# Side-chain chemistry of a nanobody against ribosome-binding factor A

A surface that mixes oily side chains with charged ones poses a chemical problem: a binder must cover the former without stripping water from charges it cannot pair. Ribosome-binding factor A from Bacteroidota presents such a surface, spread over helices, strands and loops.

Target sequence: MESLRQRKVSRLIQKELSIIFQKQSLGLFGVKFISITIVRVSQDLSVAKVYLSFIDSIENKKDLLIKINKSNSKIRNLLSRNVRSSLKKIPELRFFIDDSFDYYKKINSLLSKNEK

Starting nanobody (VHH): QVQLVESGGGLVQPGGSLRLSCAASGSTFSDYDMGWYRQAPGKQRELVAHINSYGFAYYADSVKGRFTISRDNAKNTVYLQMNSLKPEDTAVYYCNELRFVLSDDDRVIPIPGDSWGQGTQVTVSS

Co-folded model of the target and the binder:
């Protein structure tokens, strides 16, 4: 069971990273919109798993994830500036691809075609 | 416990427009992603549009370019503007929270909230 502190830190990170990606993603990665769907922080608050969804159809999501991971230190530094009044220690960020909406859209599209 | 009230449905001719509204109560509306779903007779309920807590929208291919989802967090309300309506858009339309969980193999799964409103009927007929 997640602690109250884990939930609070996860929400804070999700909110602040969403702001950072909104401002930075086009300039850093050439992608207009990156959305964060889940943040999971470890029990000791040392690691945050961050799941990323891409609103635009993006053919090379693995390459984009590599670019995001190469910018990890910059992203973490920006996060640190935004949350230093609330958080003594900034967790290590680990980025993952969330393809749930691509999958859901594909299933819905297939169901619609078959119903005609 | 969340309570959802959909409204704005009706009978409309092909090519027409409707604007659906969804009033949410009993939750922290601004913290959640919200979705519009529809269910045609004999079909499974499907997600047609989703708006995250920061205002970014997602659409099913069947409605992209014709439907626009929006939210007013001050009023705890979600809207669906439906333009260029087609007979295949005929369904009961529902709003709900959209939650994200991790599966056993670390895939992100979108799931609706636990409770549904009564929905609002949209009928597109010549």
């Amino acid at each position: 069971m997640e602690s109250l502190r884990q939930r609070k830190v996860s929400r804070l990170i999700q909110k602040e990273l969403s702001i950072i990606f909104q401002k930075q993603s086009l300039g850093l990665f050439g992608v207009k919109f990156i959305s964060i769907t889940i943040v999971r922080v470890s029990q000791d608050l040392s690691v945050a798993k961050v799941y990323l969804s891409f609103i635009d159809s993006i053919e090379n999501k693995k390459d984009l994830l590599i670019k995001i991971n190469k910018s990890n230190s910059k992203i973490r530094n920006l996060l640190s500036r935004n949350v230093r009044s609330s958080l003594k220690k900034i967790p290590e960020l680990r980025f993952f691809i969330d393809d749930s909406f691509d999958y859901y859209k594909k299933i819905n599209s297939l169901l619609s075609k078959n119903e005609k | 416990q969340v309570q959802l009230v959909e409204s704005g449905g009706g009978l409309v001719q092909p090519g027409g427009s409707l604007r659906l509204s969804c009033a949410a109560s009993g939750s922290t509306f601004s913290d959640y992603d919200m979705g519009w779903y529809r269910q045609a007779p004999g079909k499974q309920r499907e997600l047609v549009a989703h708006i995250n807590s920061y205002g970014f929208a997602y659409y099913a291919d069947s409605v992209k370019g014709r439907f626009t989802i929006s939210r007013d967090n001050a009023k705890n309300t979600v809207y669906l503007q439906m333009n260029s309506l087609k007979p295949e858009d005929t369904a009961v339309y529902y709003c709900n929270e959209l939650r994200f969980v991790l599966s056993d193999d670390d895939r992100v799964i979108p799931i609706p909230g636990d409770s549904w409103g009564q929905g609002t009927q949209v009928t597109v007929s010549s």

All structures here are computed rather than measured, as is every judgment of whether an edit strengthens, weakens or maintains binding. Edits are made to the binder, and numbering runs sequentially along each chain instead of following an antibody scheme.

## CDR2 at the target's loops

The first candidate, F56L with D106F, scores about level with the starting design, which remains the running best. In CDR2, Leu56 keeps the phenylalanine's contacts with the target's loop residues Phe33 and Ile55 and adds Ser35 as the binder repositions. In CDR3, Asp106 only grazes target Lys49 and Tyr51, and Phe106 finds no lasting partner.

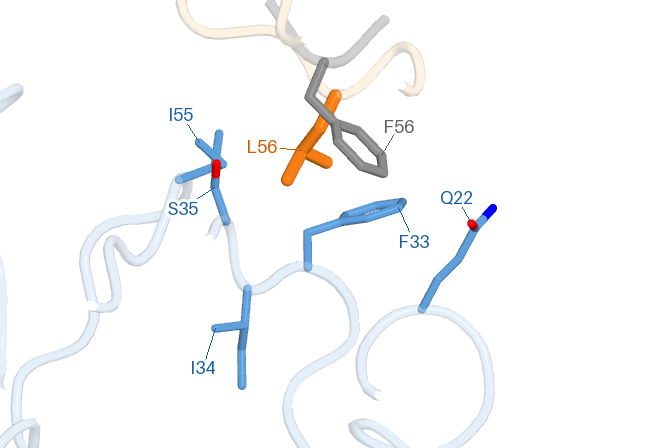
F56L near target Phe33, Ser35 and Ile55, with the old side chain in gray, the new one in orange and target residues in blue. Throughout, dashed lines are the polar contacts of just the one model drawn; the discussion ignores those that don't recur across predictions.

F56I alone leaves predicted binding essentially unchanged and is not retained. Ile56 holds target Ile55 but loses Phe33. As the binder moves, its Leu102 reaches target Arg40 and its Arg107 reaches target Tyr103, while its Pro110 leaves target Ser100. These gains and losses may cancel, and an aromatic ring appears dispensable at position 56.

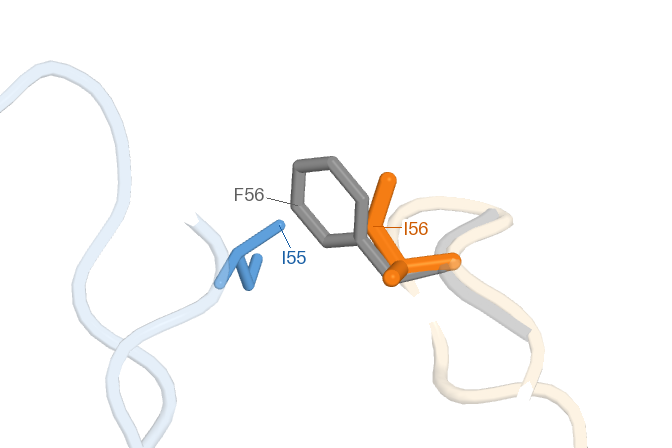
F56I beside target Ile55, with the old binder superimposed on the new pose.

## CDR3 at the strands and adjoining helix

F100R is expected to reduce affinity and is dropped. The binder's Phe100, in CDR3, lies against Thr37 and Ile38 on a target strand and Phe101 on a target helix. The arginine variant cannot be placed reliably, plausibly because this largely nonpolar patch offers little to compensate a buried charge.

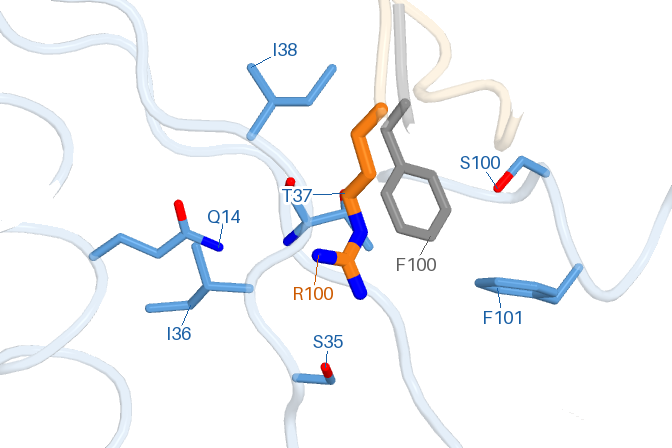
F100R overlaid on the earlier design's pose, near target Thr37, Ile38 and Phe101.

A candidate pairing L102W with P110G scores below the running best. In the starting CDR3, Leu102 meets target Ile38 and Tyr51, and Pro110 rests on target Ser100. No dependable arrangement emerges for the variant. Tryptophan may be too bulky, or glycine may loosen the loop, but the two effects cannot be separated.

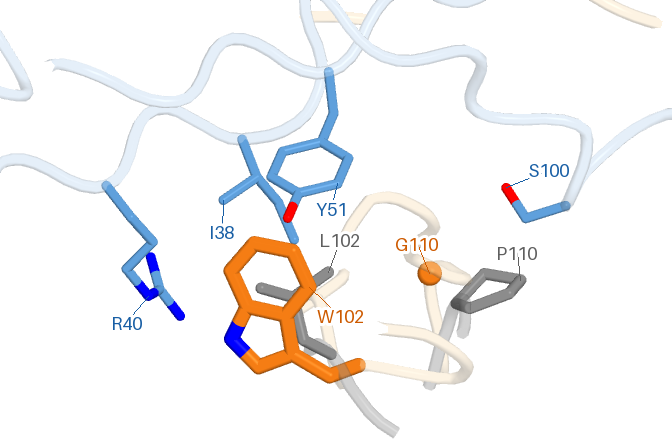
L102W and P110G overlaid on the earlier design's pose, with target Ile38, Arg40, Tyr51 and Ser100.

Together, F56R and F100R are predicted to diminish binding. Charges replace both the ring that covers target Phe33 and Ile55 and the ring that covers target Thr37, Ile38 and Phe101, and the binder's placement becomes uncertain. Because F100R is unfavorable alone, this says little about Arg56. The starting design stays in place.

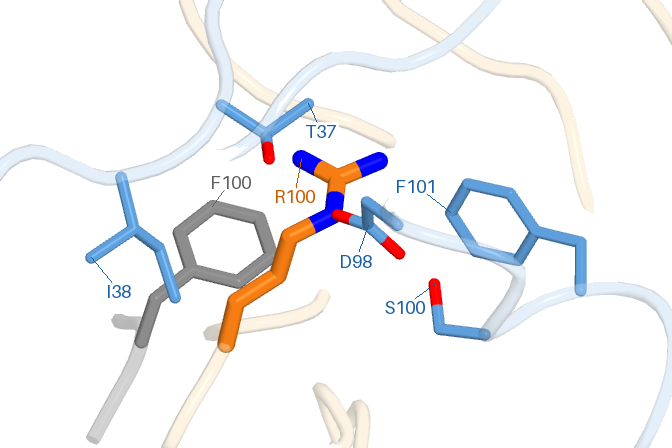
The F100R edit of this pair, near target Thr37, Ile38 and Phe101.

## CDR2 at the target's N-terminal helix, and the far end of CDR3

Y54D comes out behind in the prediction. The binder's Tyr54, in CDR2, lies along Lys15 and Ser18 of a target helix, whereas the aspartate variant has no well-defined position. Although a carboxylate could in principle pair with the lysine, the result suggests that a broad ring against its hydrocarbon stem is worth more.

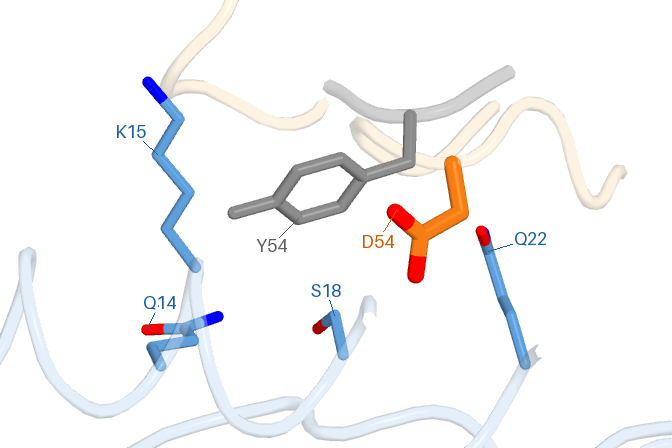
Y54D beside target Gln14, Lys15, Ser18 and Gln22.

The candidate carrying F56I and P112V is predicted to bind far more tightly and becomes the running best. The binder resettles, and position 56 leaves target Phe33 and Ile55 for the helix residues Ser18, Ile19 and Gln22. Other binder residues cover the vacated loops: Leu47 and His50 meet target Ile55, and Tyr58 trades target Phe101 for Phe33. Framework Leu47 also gives up its packing and backbone hydrogen bond with target Tyr104.

Since F56I alone is neutral, P112V makes the difference in this background, although neither proline nor valine at this CDR3 position holds a consistent contact. Releasing proline's backbone constraint may permit the new fit. Whether P112V would suffice alone is untested.

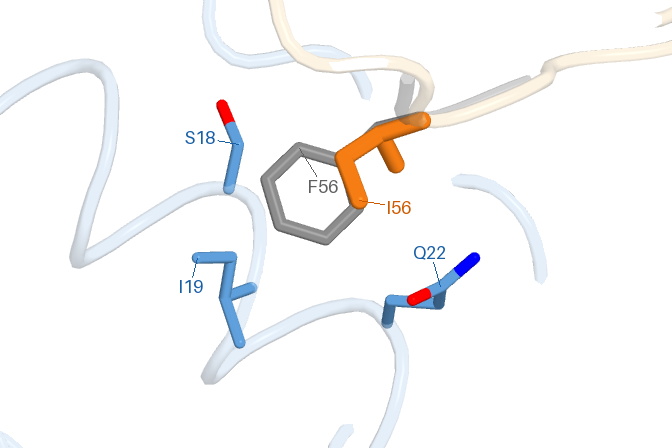
F56I near target Ser18, Ile19 and Gln22, with the old binder superimposed on the new pose.

Y54Q with P110F scores far below the running best. Gln54 only brushes target Lys15, against which the tyrosine rests. Phe110 engages target Ser100, Phe101 and Tyr104, where proline merely skims Tyr103. However, the binder moves, separating its His50 from target Ile55 and its Ile56 from target Ser18 and Gln22. The added CDR3 contacts apparently fail to repay the CDR2 losses, though either edit could be responsible.

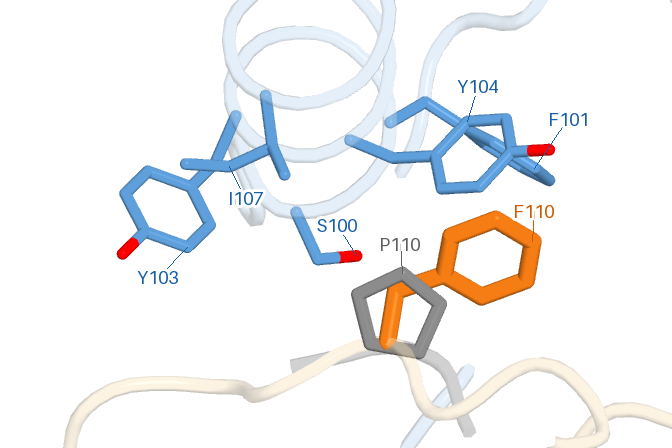
P110F among target Ser100, Phe101, Tyr103 and Tyr104.

Combining I56F with G113P is expected to reduce affinity, so the pair is set aside. Phe56 touches the same target residues as isoleucine (Ser18, Ile19 and Gln22), and CDR3 position 113 has no persistent partner before or after. Binder Tyr54 even gains target Gln14. The contacts do not explain the decline.

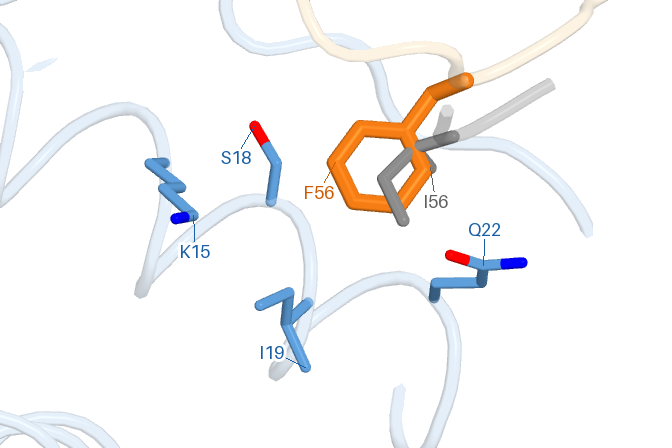
I56F against target Lys15, Ser18, Ile19 and Gln22.

S53K is predicted to boost binding and is carried forward. Ser53 in CDR2 has no regular contact with the target, and the lysine sits near target Arg11, a pairing that should be repulsive. Elsewhere, binder Tyr54 gains target Gln14 and binder Ile109 gains target Tyr103. The benefit may therefore be indirect, as the lysine's own surroundings do not account for it.

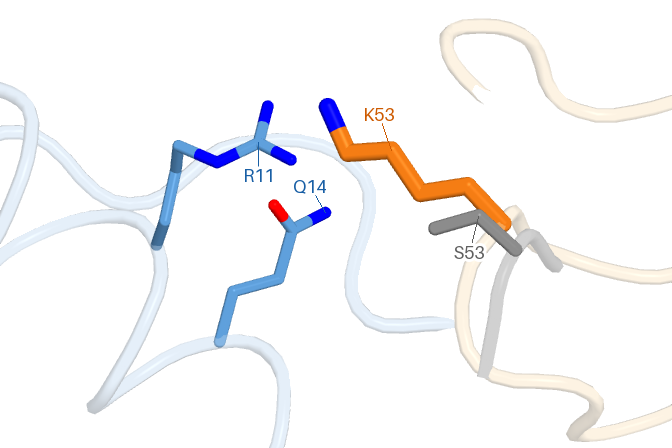
S53K near target Arg11 and Gln14.

With Y54T and I56V, the binder is predicted to bind much more weakly. In the running best, Tyr54 hydrogen-bonds to the backbone of target Arg11 and lies against Gln14 and Lys15; threonine reaches only target Ser18. Val56 leaves the target helix for Ser35 on a strand. Binder Tyr58 slides from target Phe33 back to Ile55 and Phe101, Leu47 loses target Ile55, and Asn52 loses its hydrogen bond to target Ser18. Shrinking both side chains plausibly loosens the hold on the helix.

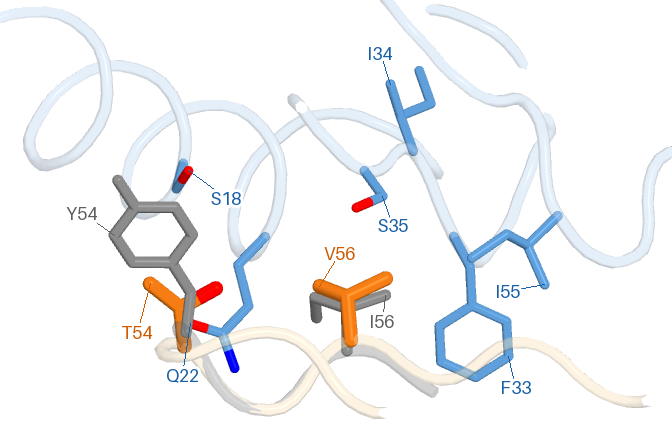
Y54T and I56V with target Ser18, Gln22, Phe33 and Ser35, the old binder superimposed on the new pose.

Y54F with Y59W makes little difference to the prediction, and neither edit is kept. Phe54 lacks the hydroxyl that bonds to the target backbone, but its ring contacts target Arg11, Gln14 and Lys15. Trp59, also in CDR2, meets target Phe33 as tyrosine does, while framework Lys64 loses that contact. Unless the edits offset each other, the ring at position 54 seems to matter more than its hydrogen bond.

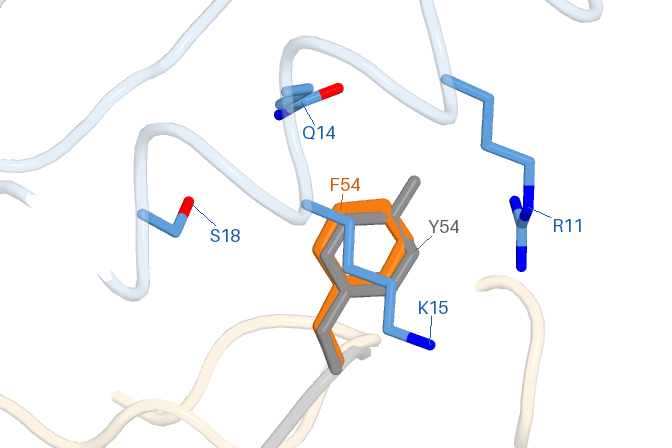
Y54F alongside target Arg11, Gln14, Lys15 and Ser18.

## CDR3 around target Phe101 and Tyr104

P110V with G113P comes out ahead in the prediction and becomes the running best. Pro110 contacts target Ser100, Tyr103 and Tyr104; valine keeps Ser100 and Tyr104 but exchanges Tyr103 for Phe101. Position 113 still lacks a stable partner. Binder Tyr37, Leu102 and Ile109 lose their contacts with target Tyr104, Ile38 and Tyr103, respectively. A compact branched side chain may suit this aromatic helix face, and Pro113 may stiffen the loop, but neither edit is tested alone.

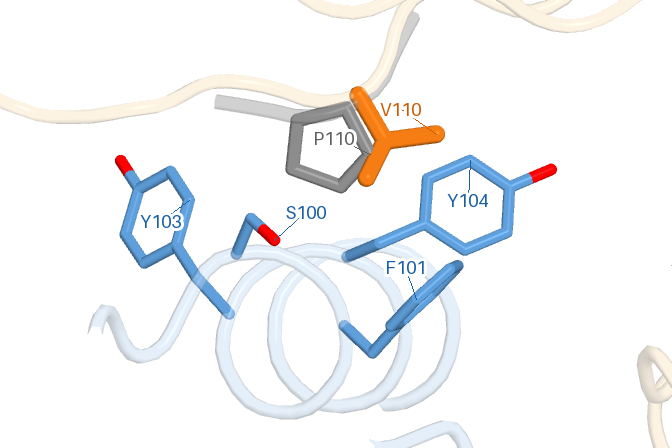
P110V beside target Ser100, Phe101, Tyr103 and Tyr104.

L98D with L102I is expected to reduce affinity sharply. In the running best's CDR3, Leu98 touches target Phe101, and Leu102 lies against Arg40 and Tyr51 on the target's strands. The variant yields no trustworthy complex. A carboxylate beside the phenylalanine ring is a likely cause, although altered branching at position 102 could contribute.

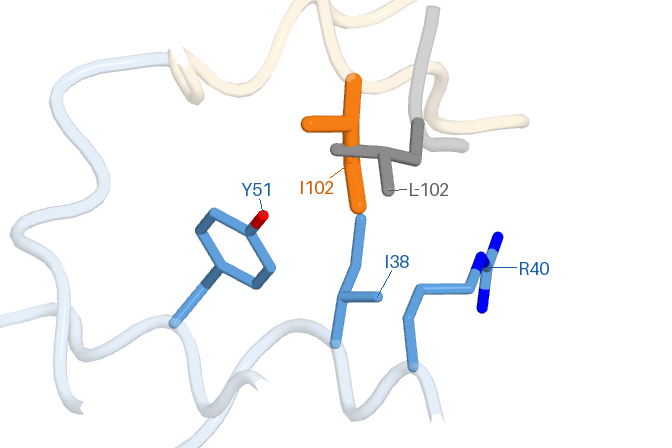
L102I near target Ile38, Arg40 and Tyr51.

V110D scores far below the running best and is discarded. Valine nestles against target Ser100, Phe101 and Tyr104, whereas the aspartate variant cannot be positioned with confidence. The two side chains are similar in size, so the likely penalty is that of drawing a charge out of water onto an aromatic surface.

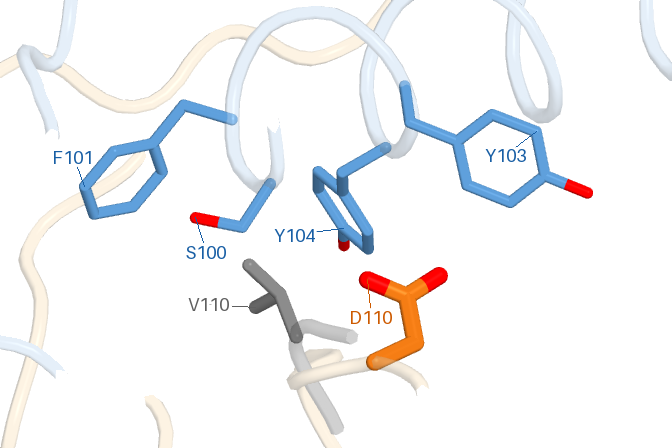
V110D overlaid on the earlier design's pose, with target Ser100, Phe101, Tyr103 and Tyr104.

## The interface as a whole

The overall best design carries S53K, F56I, P110V, P112V and G113P. It scores far above the starting design, and its interface is predicted with confidence.

Final sequence: QVQLVESGGGLVQPGGSLRLSCAASGSTFSDYDMGWYRQAPGKQRELVAHINKYGIAYYADSVKGRFTISRDNAKNTVYLQMNSLKPEDTAVYYCNELRFVLSDDDRVIVIVPDSWGQGTQVTVSS

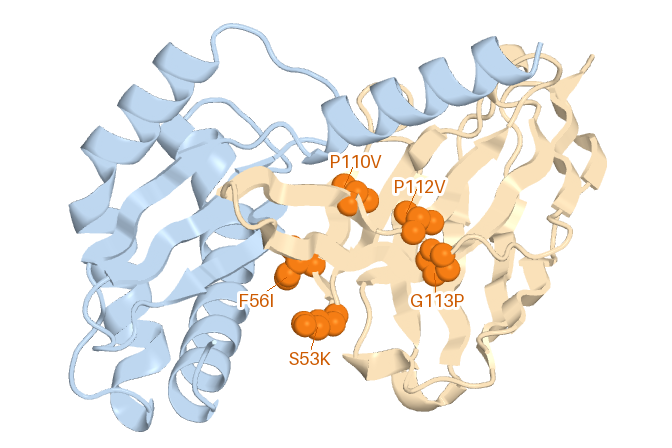
The final complex, with the target in pale blue, the binder in pale orange and side chains that differ from the start as orange spheres.

The predictions favor a binder that covers the target's Phe101 and Tyr104 and the neighboring strands with nonpolar CDR3 side chains. Leu98, Phe100, Leu102, Val108 and Val110 supply this cover, joined by Val112, which reaches target Tyr104 in the final model. The single edits support an aromatic ring over a charge at position 100, and a compact hydrophobe over a charge at 110. Binder Arg107 adds a salt bridge to target Asp99, though no edit tests its value.

Along the N-terminal helix, the predictions favor an aromatic ring at binder position 54, isoleucine at 56 when valine occupies 112, and, for unclear reasons, lysine at 53. Binder Leu47, His50, Tyr58 and Tyr59 cover the target's loops around Phe33 and Ile55.

The predictions disfavor aspartate at binder positions 54 and 110, arginine at 100, and shrinking 54 and 56 together. Aspartate at 98 and bulky rings at 102 or 110 are also suspect, though they appear only in paired edits. Overall, the modelled interface prefers uncharged side chains of fitting size on the nonpolar patches, arranged so that CDR2 and CDR3 can both engage their helices at once.